# Side-chain replacements in a minibinder against RecX

The target, regulatory protein RecX of Haemophilus ducreyi: MPKYTAVNYLIYLLSKRDYSEYDLRNKLIQKQYDTDEIEHAIQQAQLNNWQNDERYCASFIRYRSQQGIGPRRLKQELRLKGIKDYLISEQLQNTEIDWFSLAELLFEKKRPLDWNIKVKQKMWRFMLSRGFYNEHFSHLMDLEEVSKEYE

The starting minibinder, 73 residues long: DDDDADLERMFSPANHKGFMRALREVFRMIPKKFHAAVSRFAKQYGLHFLEYMLRLLRNGDITTDAQVRQWFR

Computed backbone of the complex, before any changes:
């Protein structure tokens, strides 16, 4: 039997960091609270805006994008947090983040010394793996190719 | 369980100074009309509640009277 109520434990968790509803529910299940107590705690937290998936999603996007993670990978990571696709799409569409500028910053940080077909393919795969779409960085590939041609 | 140990510390009488410091800090950041509600919830949920509220106040997630009021529904 848990020593503290589900609401008390929920507030403790949220005092440490933000949580998605899915992760918070899983923490309460892992702590072996009864289903009715879990649902009441989640409902109270949402009524009082202690937990909010929209707020969580926005913060997650901001935090991970600053680590060089692009929107395609952000979508995958947010799904694992239990955020519904419609909310992920809405938040990515409404964000003020300039994915072109972030892709450029990441490209400059990893700019290769040499440029050939193998290097270009590796940079392409790298940018895609970080979650950027081709449109965000393809012009950077073209500019680098022209620049190295005239060296 | 590390969570249980943290919860035990947060409800401990030894944290009275920390509790009162956090309570005063919340009082400085919100209108007086909410202070009774803050005290009531802090009594019920302990120092964790005050620390959580301070984090949201400091990072701008709670800025309006309507948002503060919603927190105590």

The site on RecX centers on a helix bearing Y9, I11, Y12, L14 and S15, and a loop bearing W50. Basic target residues, including K3, R17 and K31, border this surface. The binder lays its acidic first helix against target Y4, Y9 and Y12, while helices 3 to 5 gather around target W50.

All structures and all shifts in binding described here come from computation, not experiment. Each round applies its replacements to the reference, the best design up to that point.

## Round 1: W71→H

Binder W71, in helix 5, rests against target N49 and W50 and makes a backbone hydrogen bond to W50. The calculation is indifferent to histidine here, and the reference stands.

H71 keeps both the bond and the packing with target W50 but loses N49. The full bulk of the indole appears unnecessary.

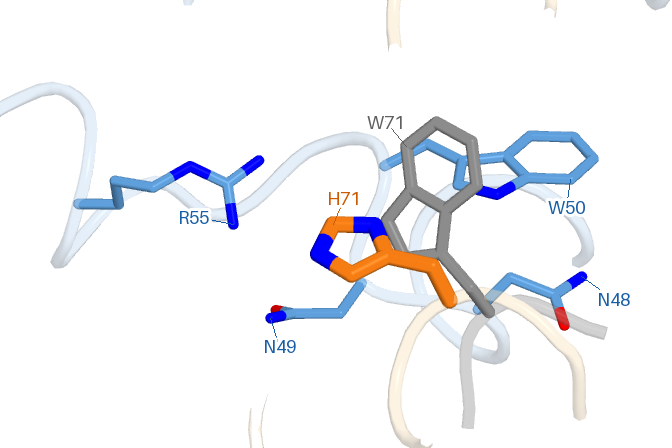
W71→H beside target N48, N49, W50 and R55, with the old side chain gray, the new one orange and target residues blue. These views use one predicted model apiece and draw its polar contacts as dashes; the text follows the consensus of the predictions, so the two can differ.

## Round 2: D4→K + F41→M + W71→L

Binder D4 forms a salt bridge with target K31, F41 touches target W50, and W71 meets target N49 and W50. The combination is neither favored nor disfavored and is set aside.

K4 finds no lasting partner, and binder D1 also loses its bridge to target K31. M41 still touches target W50, while L71 keeps only the backbone bond. The K31 bridges may contribute little, although opposing effects could be cancelling.

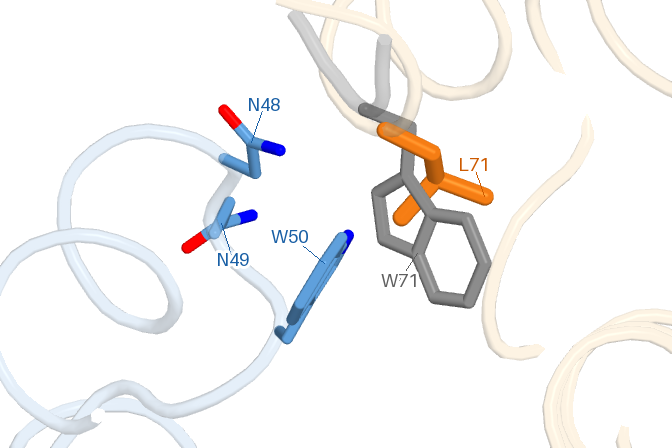
W71→L beside target N48, N49 and W50.

## Round 3: W71→F

Phenylalanine replaces the binder tryptophan lying against target N49 and W50. Predicted binding is essentially unchanged, so W71 stays.

F71 leans on target W50 and makes backbone hydrogen bonds to it and to N48. The bond to W50 survives each replacement, which may explain this position's tolerance.

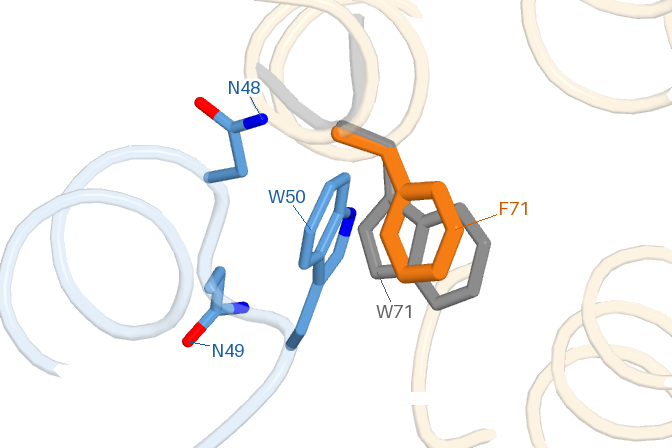
W71→F with target N48, N49 and W50.

## Round 4: M10→W + R55→W + D61→Y

Binder M10 only grazes target K16. Binder R55 hydrogen-bonds to the backbone of target L14 and lies against R17, while binder D61 touches the target's own R55. The calculation strongly disfavors this set, and it is dropped.

No reliable bound arrangement emerges, so the new contacts are unknown. Three bulky rings may crowd the interface, or the arginine's hydrogen bond may be missed, but no single replacement can be blamed.

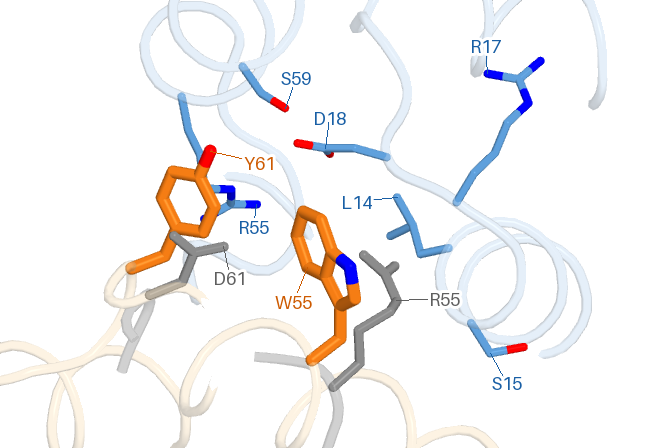
Binder R55→W + D61→Y with target L14, S15, R17, D18, R55 and S59.

## Round 5: Q70→V

In helix 5, binder Q70 hydrogen-bonds to the backbone of target L47 and touches N48 and N49. Valine is slightly disfavored and is not kept.

V70 reaches only target N48. Its short, nonpolar side chain cannot supply the amide's hydrogen bond, a plausible source of the small penalty.

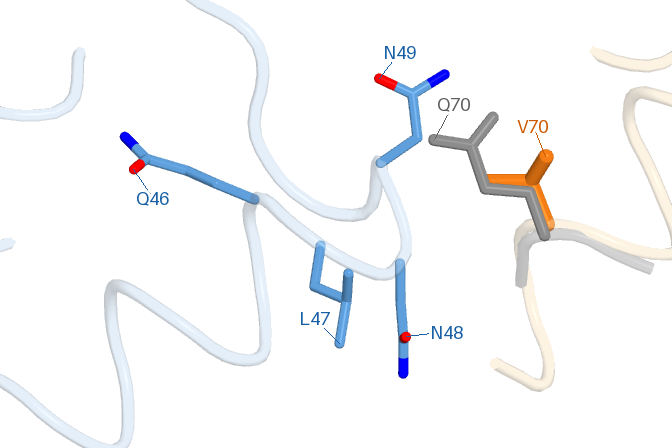
Q70→V near target Q46, L47, N48 and N49.

## Round 6: E8→D

Binder E8, in helix 1, pairs with the charge of target K3 and hydrogen-bonds to Y4. The shorter acid is favored by the calculation, and this design becomes the reference.

D8 preserves the same interactions. Elsewhere, binder Y45 gains contact with target N8, and binder R73 a backbone bond to target N48. A shorter link may seat the binder differently, though the local contacts alone do not explain the gain.

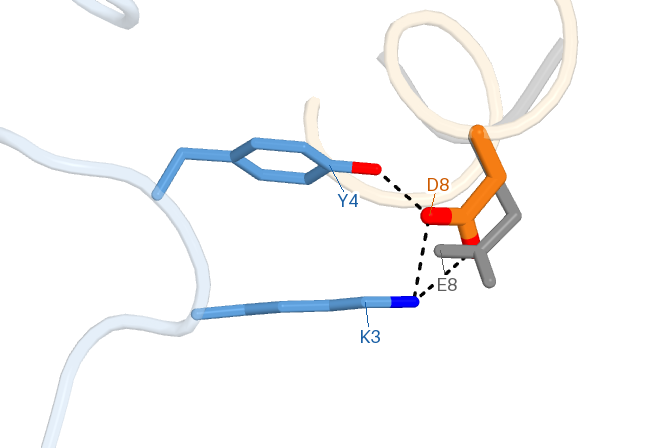
E8→D beside target K3 and Y4.

## Round 7: F11→M

In the new reference, the ring of binder F11 in helix 1 sits against target Y4 and N8. The calculation favors methionine, which is carried forward with D8.

M11 merely brushes those residues, and binder R73 loses its bond to target N48. Added contact therefore cannot account for the result; perhaps a flexible chain fits more easily than a rigid ring.

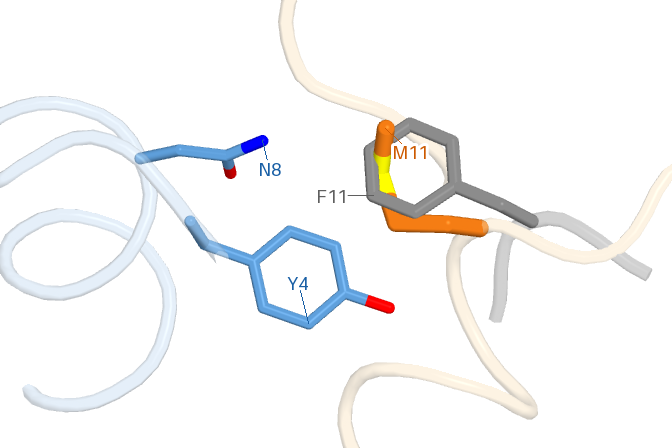
F11→M near target Y4 and N8.

## Round 8: L7→I

Binder L7 projects from helix 1 among target Y4, Y9 and Y12. Its isomer comes out level with the reference, and leucine is retained.

I7 touches the same tyrosines, suggesting that this aromatic patch is insensitive to where the side chain branches.

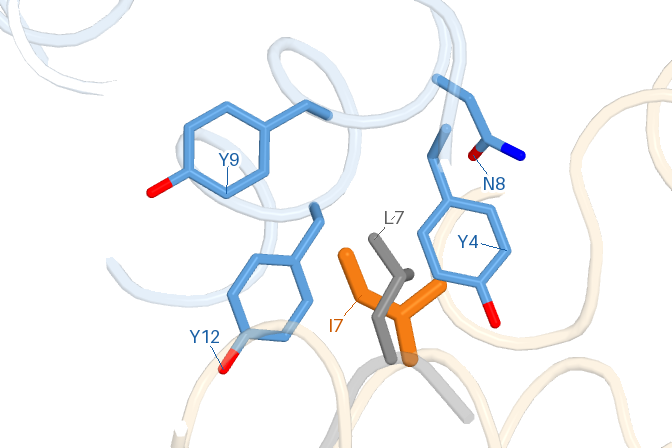
L7→I among target Y4, N8, Y9 and Y12.

## Round 9: F49→M

From helix 4, binder F49 presses against target I11 and W50. This replacement is disfavored by the calculation, so F49 remains.

M49 reaches the same partners, but other contacts lapse, including binder L7 with target Y9 and binder Y45 with target N8. The flat ring probably fills this hydrophobic spot better and may steady the binder's placement. The exchange favored at position 11 thus does not transfer to this setting.

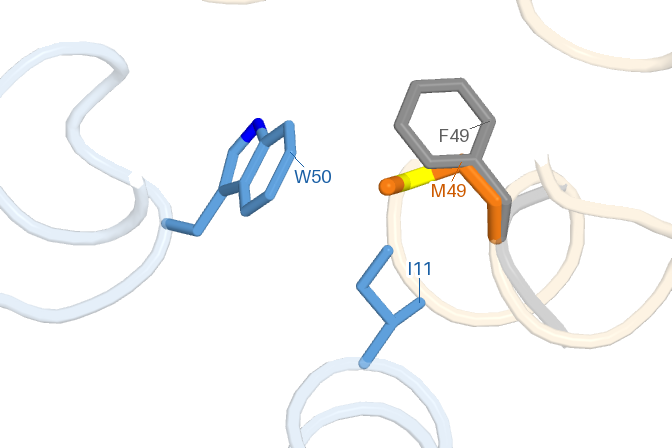
F49→M against target I11 and W50.

## Round 10: H48→P + W71→F + R73→Q

Binder H48, in helix 4, hydrogen-bonds to target N8 and covers I11 and Y12. Binder W71 engages target W50, and the terminal R73 touches target L47. Together the replacements are favored, and all three enter the reference.

P48 gives up the bonds to target N8 but keeps the nonpolar contacts, while F71 and Q73 retain their predecessors' partners. Proline often suits the first turn of a helix and might stiffen this one. W71→F was neutral alone in an earlier background, which hints at the other two, but neither is tested by itself.

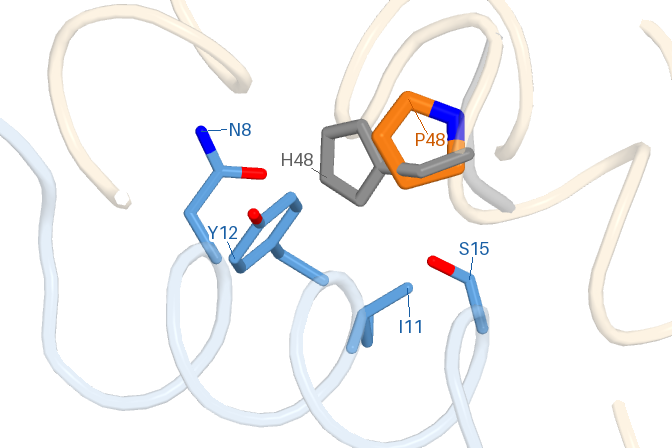
H48→P with target N8, I11, Y12 and S15.

## Round 11: Y45→L

Binder Y45, in helix 3, spans target V7, N8, I11 and W50. The calculation shows no clear preference, leaving tyrosine in place.

L45 holds on to target N8 and W50 but no longer reaches V7 or I11. The ring's longer reach seems to add little.

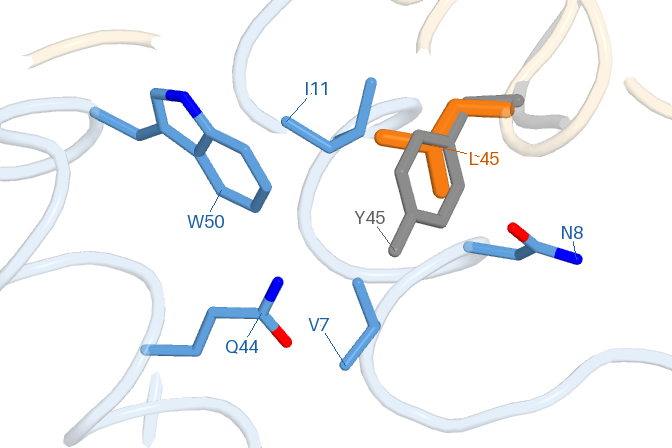
Y45→L near target V7, N8, I11, Q44 and W50.

## Round 12: Y52→L

Binder Y52, in helix 4, lies against target L14, S15 and W50, and hydrogen-bonds to target R55 and the W50 backbone. Leucine is favored by the calculation and joins the reference.

L52 keeps the packing without those bonds. Binder R55 now contacts target D18, although binder D61 also comes near that like charge. A compact hydrophobe may fit better here, and the tyrosine's bonds may not have repaid the cost of stripping water from its hydroxyl.

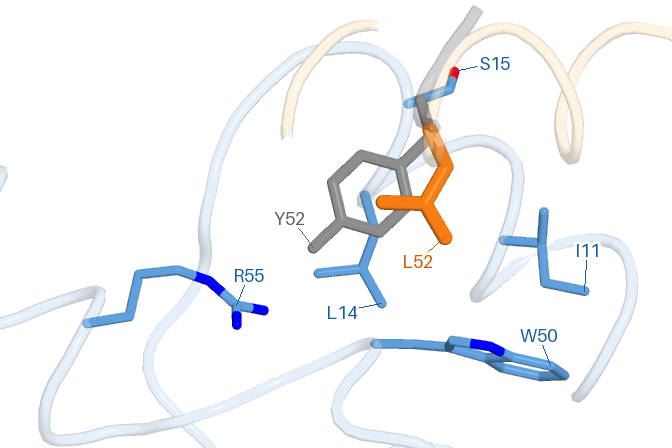
Y52→L among target I11, L14, S15, W50 and R55.

## Round 13: L7→A + E51→M + Q73→R

Binder L7 contacts target Y4, Y9 and Y12, and binder E51 skims target S15. Binder Q73 touches target L47 and makes a backbone bond to N48. The computed effect is neutral, and none of the three is adopted.

A7 retains only target Y12, M51 stays marginal, and R73 keeps only target L47. Binder D3 trades its tyrosine packing for a salt bridge to target K27 and a backbone bond to Y12. Such rearrangement may offset the losses, so alanine is not shown to be harmless alone.

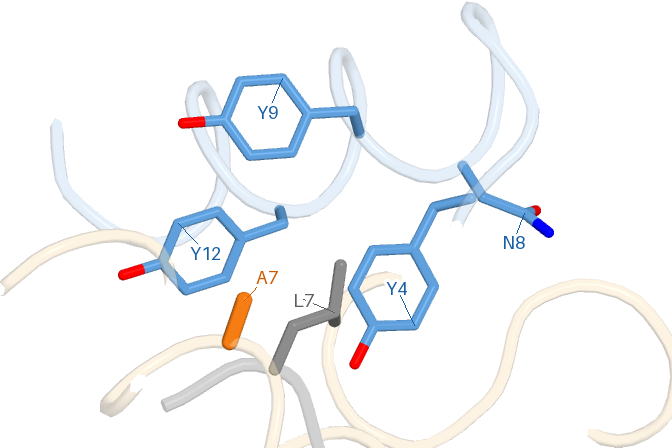
L7→A among target Y4, N8, Y9 and Y12.

## Round 14: D3→W

Early in helix 1, binder D3 hydrogen-bonds to target Y9 and rests against Y9 and Y12. Tryptophan is neither favored nor disfavored, and the reference holds.

W3 leaves target Y9 and lies on Y12 and L13. New nonpolar contact may roughly balance the lost hydrogen bond.

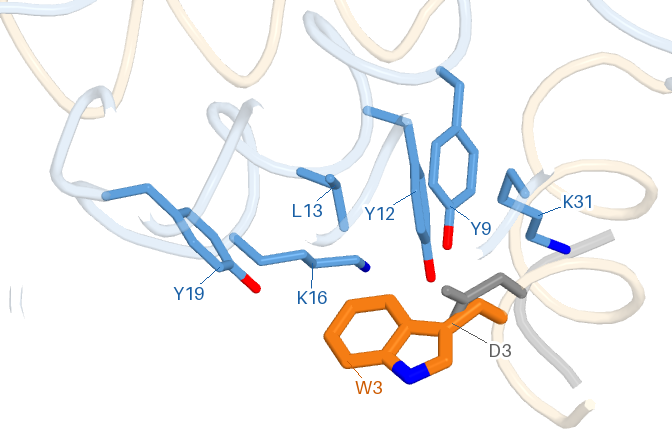
D3→W near target Y9, Y12, L13, K16, Y19 and K31.

## The resulting design

The best design, from round 12, carries E8→D + F11→M + H48→P + Y52→L + W71→F + R73→Q. The calculation strongly favors it over the start and models its interface with confidence.

Its sequence: DDDDADLDRMMSPANHKGFMRALREVFRMIPKKFHAAVSRFAKQYGLPFLELMLRLLRNGDITTDAQVRQFFQ

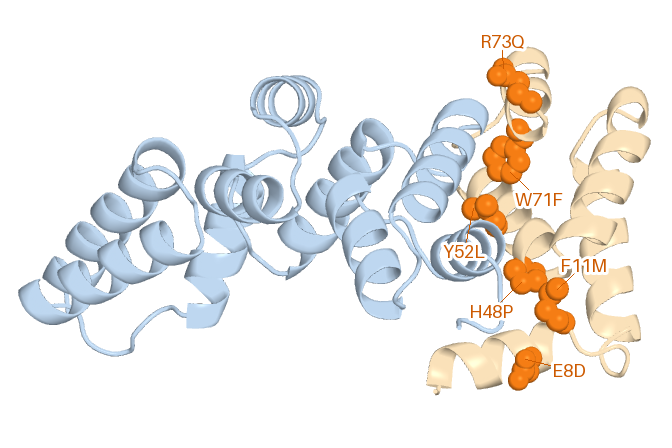
The final complex, with RecX pale blue, the binder pale orange and side chains that differ from the start as orange spheres.

## What RecX asks of a binder

The predictions favor a hydrophobic center over target I11, L14 and W50, with phenylalanine rather than methionine at binder position 49 and leucine rather than tyrosine at 52. Proline suits 48, at least alongside F71 and Q73. Binder positions 45 and 71 accept smaller side chains, with 71 keeping its backbone bond to target W50.

Along helix 1, they favor a short acid at 8 facing target K3 and a flexible methionine at 11, while either leucine or isoleucine serves at 7 among the target's tyrosines. At the rim, the preferred design keeps binder R55 and Q70, long polar side chains that reach the target backbone.

The changes to avoid, by these predictions, are introducing large aromatics at 10, 55 and 61 together, exchanging the ring at 49 for methionine and, more mildly, trading the amide at 70 for valine. On this surface, the fit of a side chain appears to matter more than how many contacts it makes.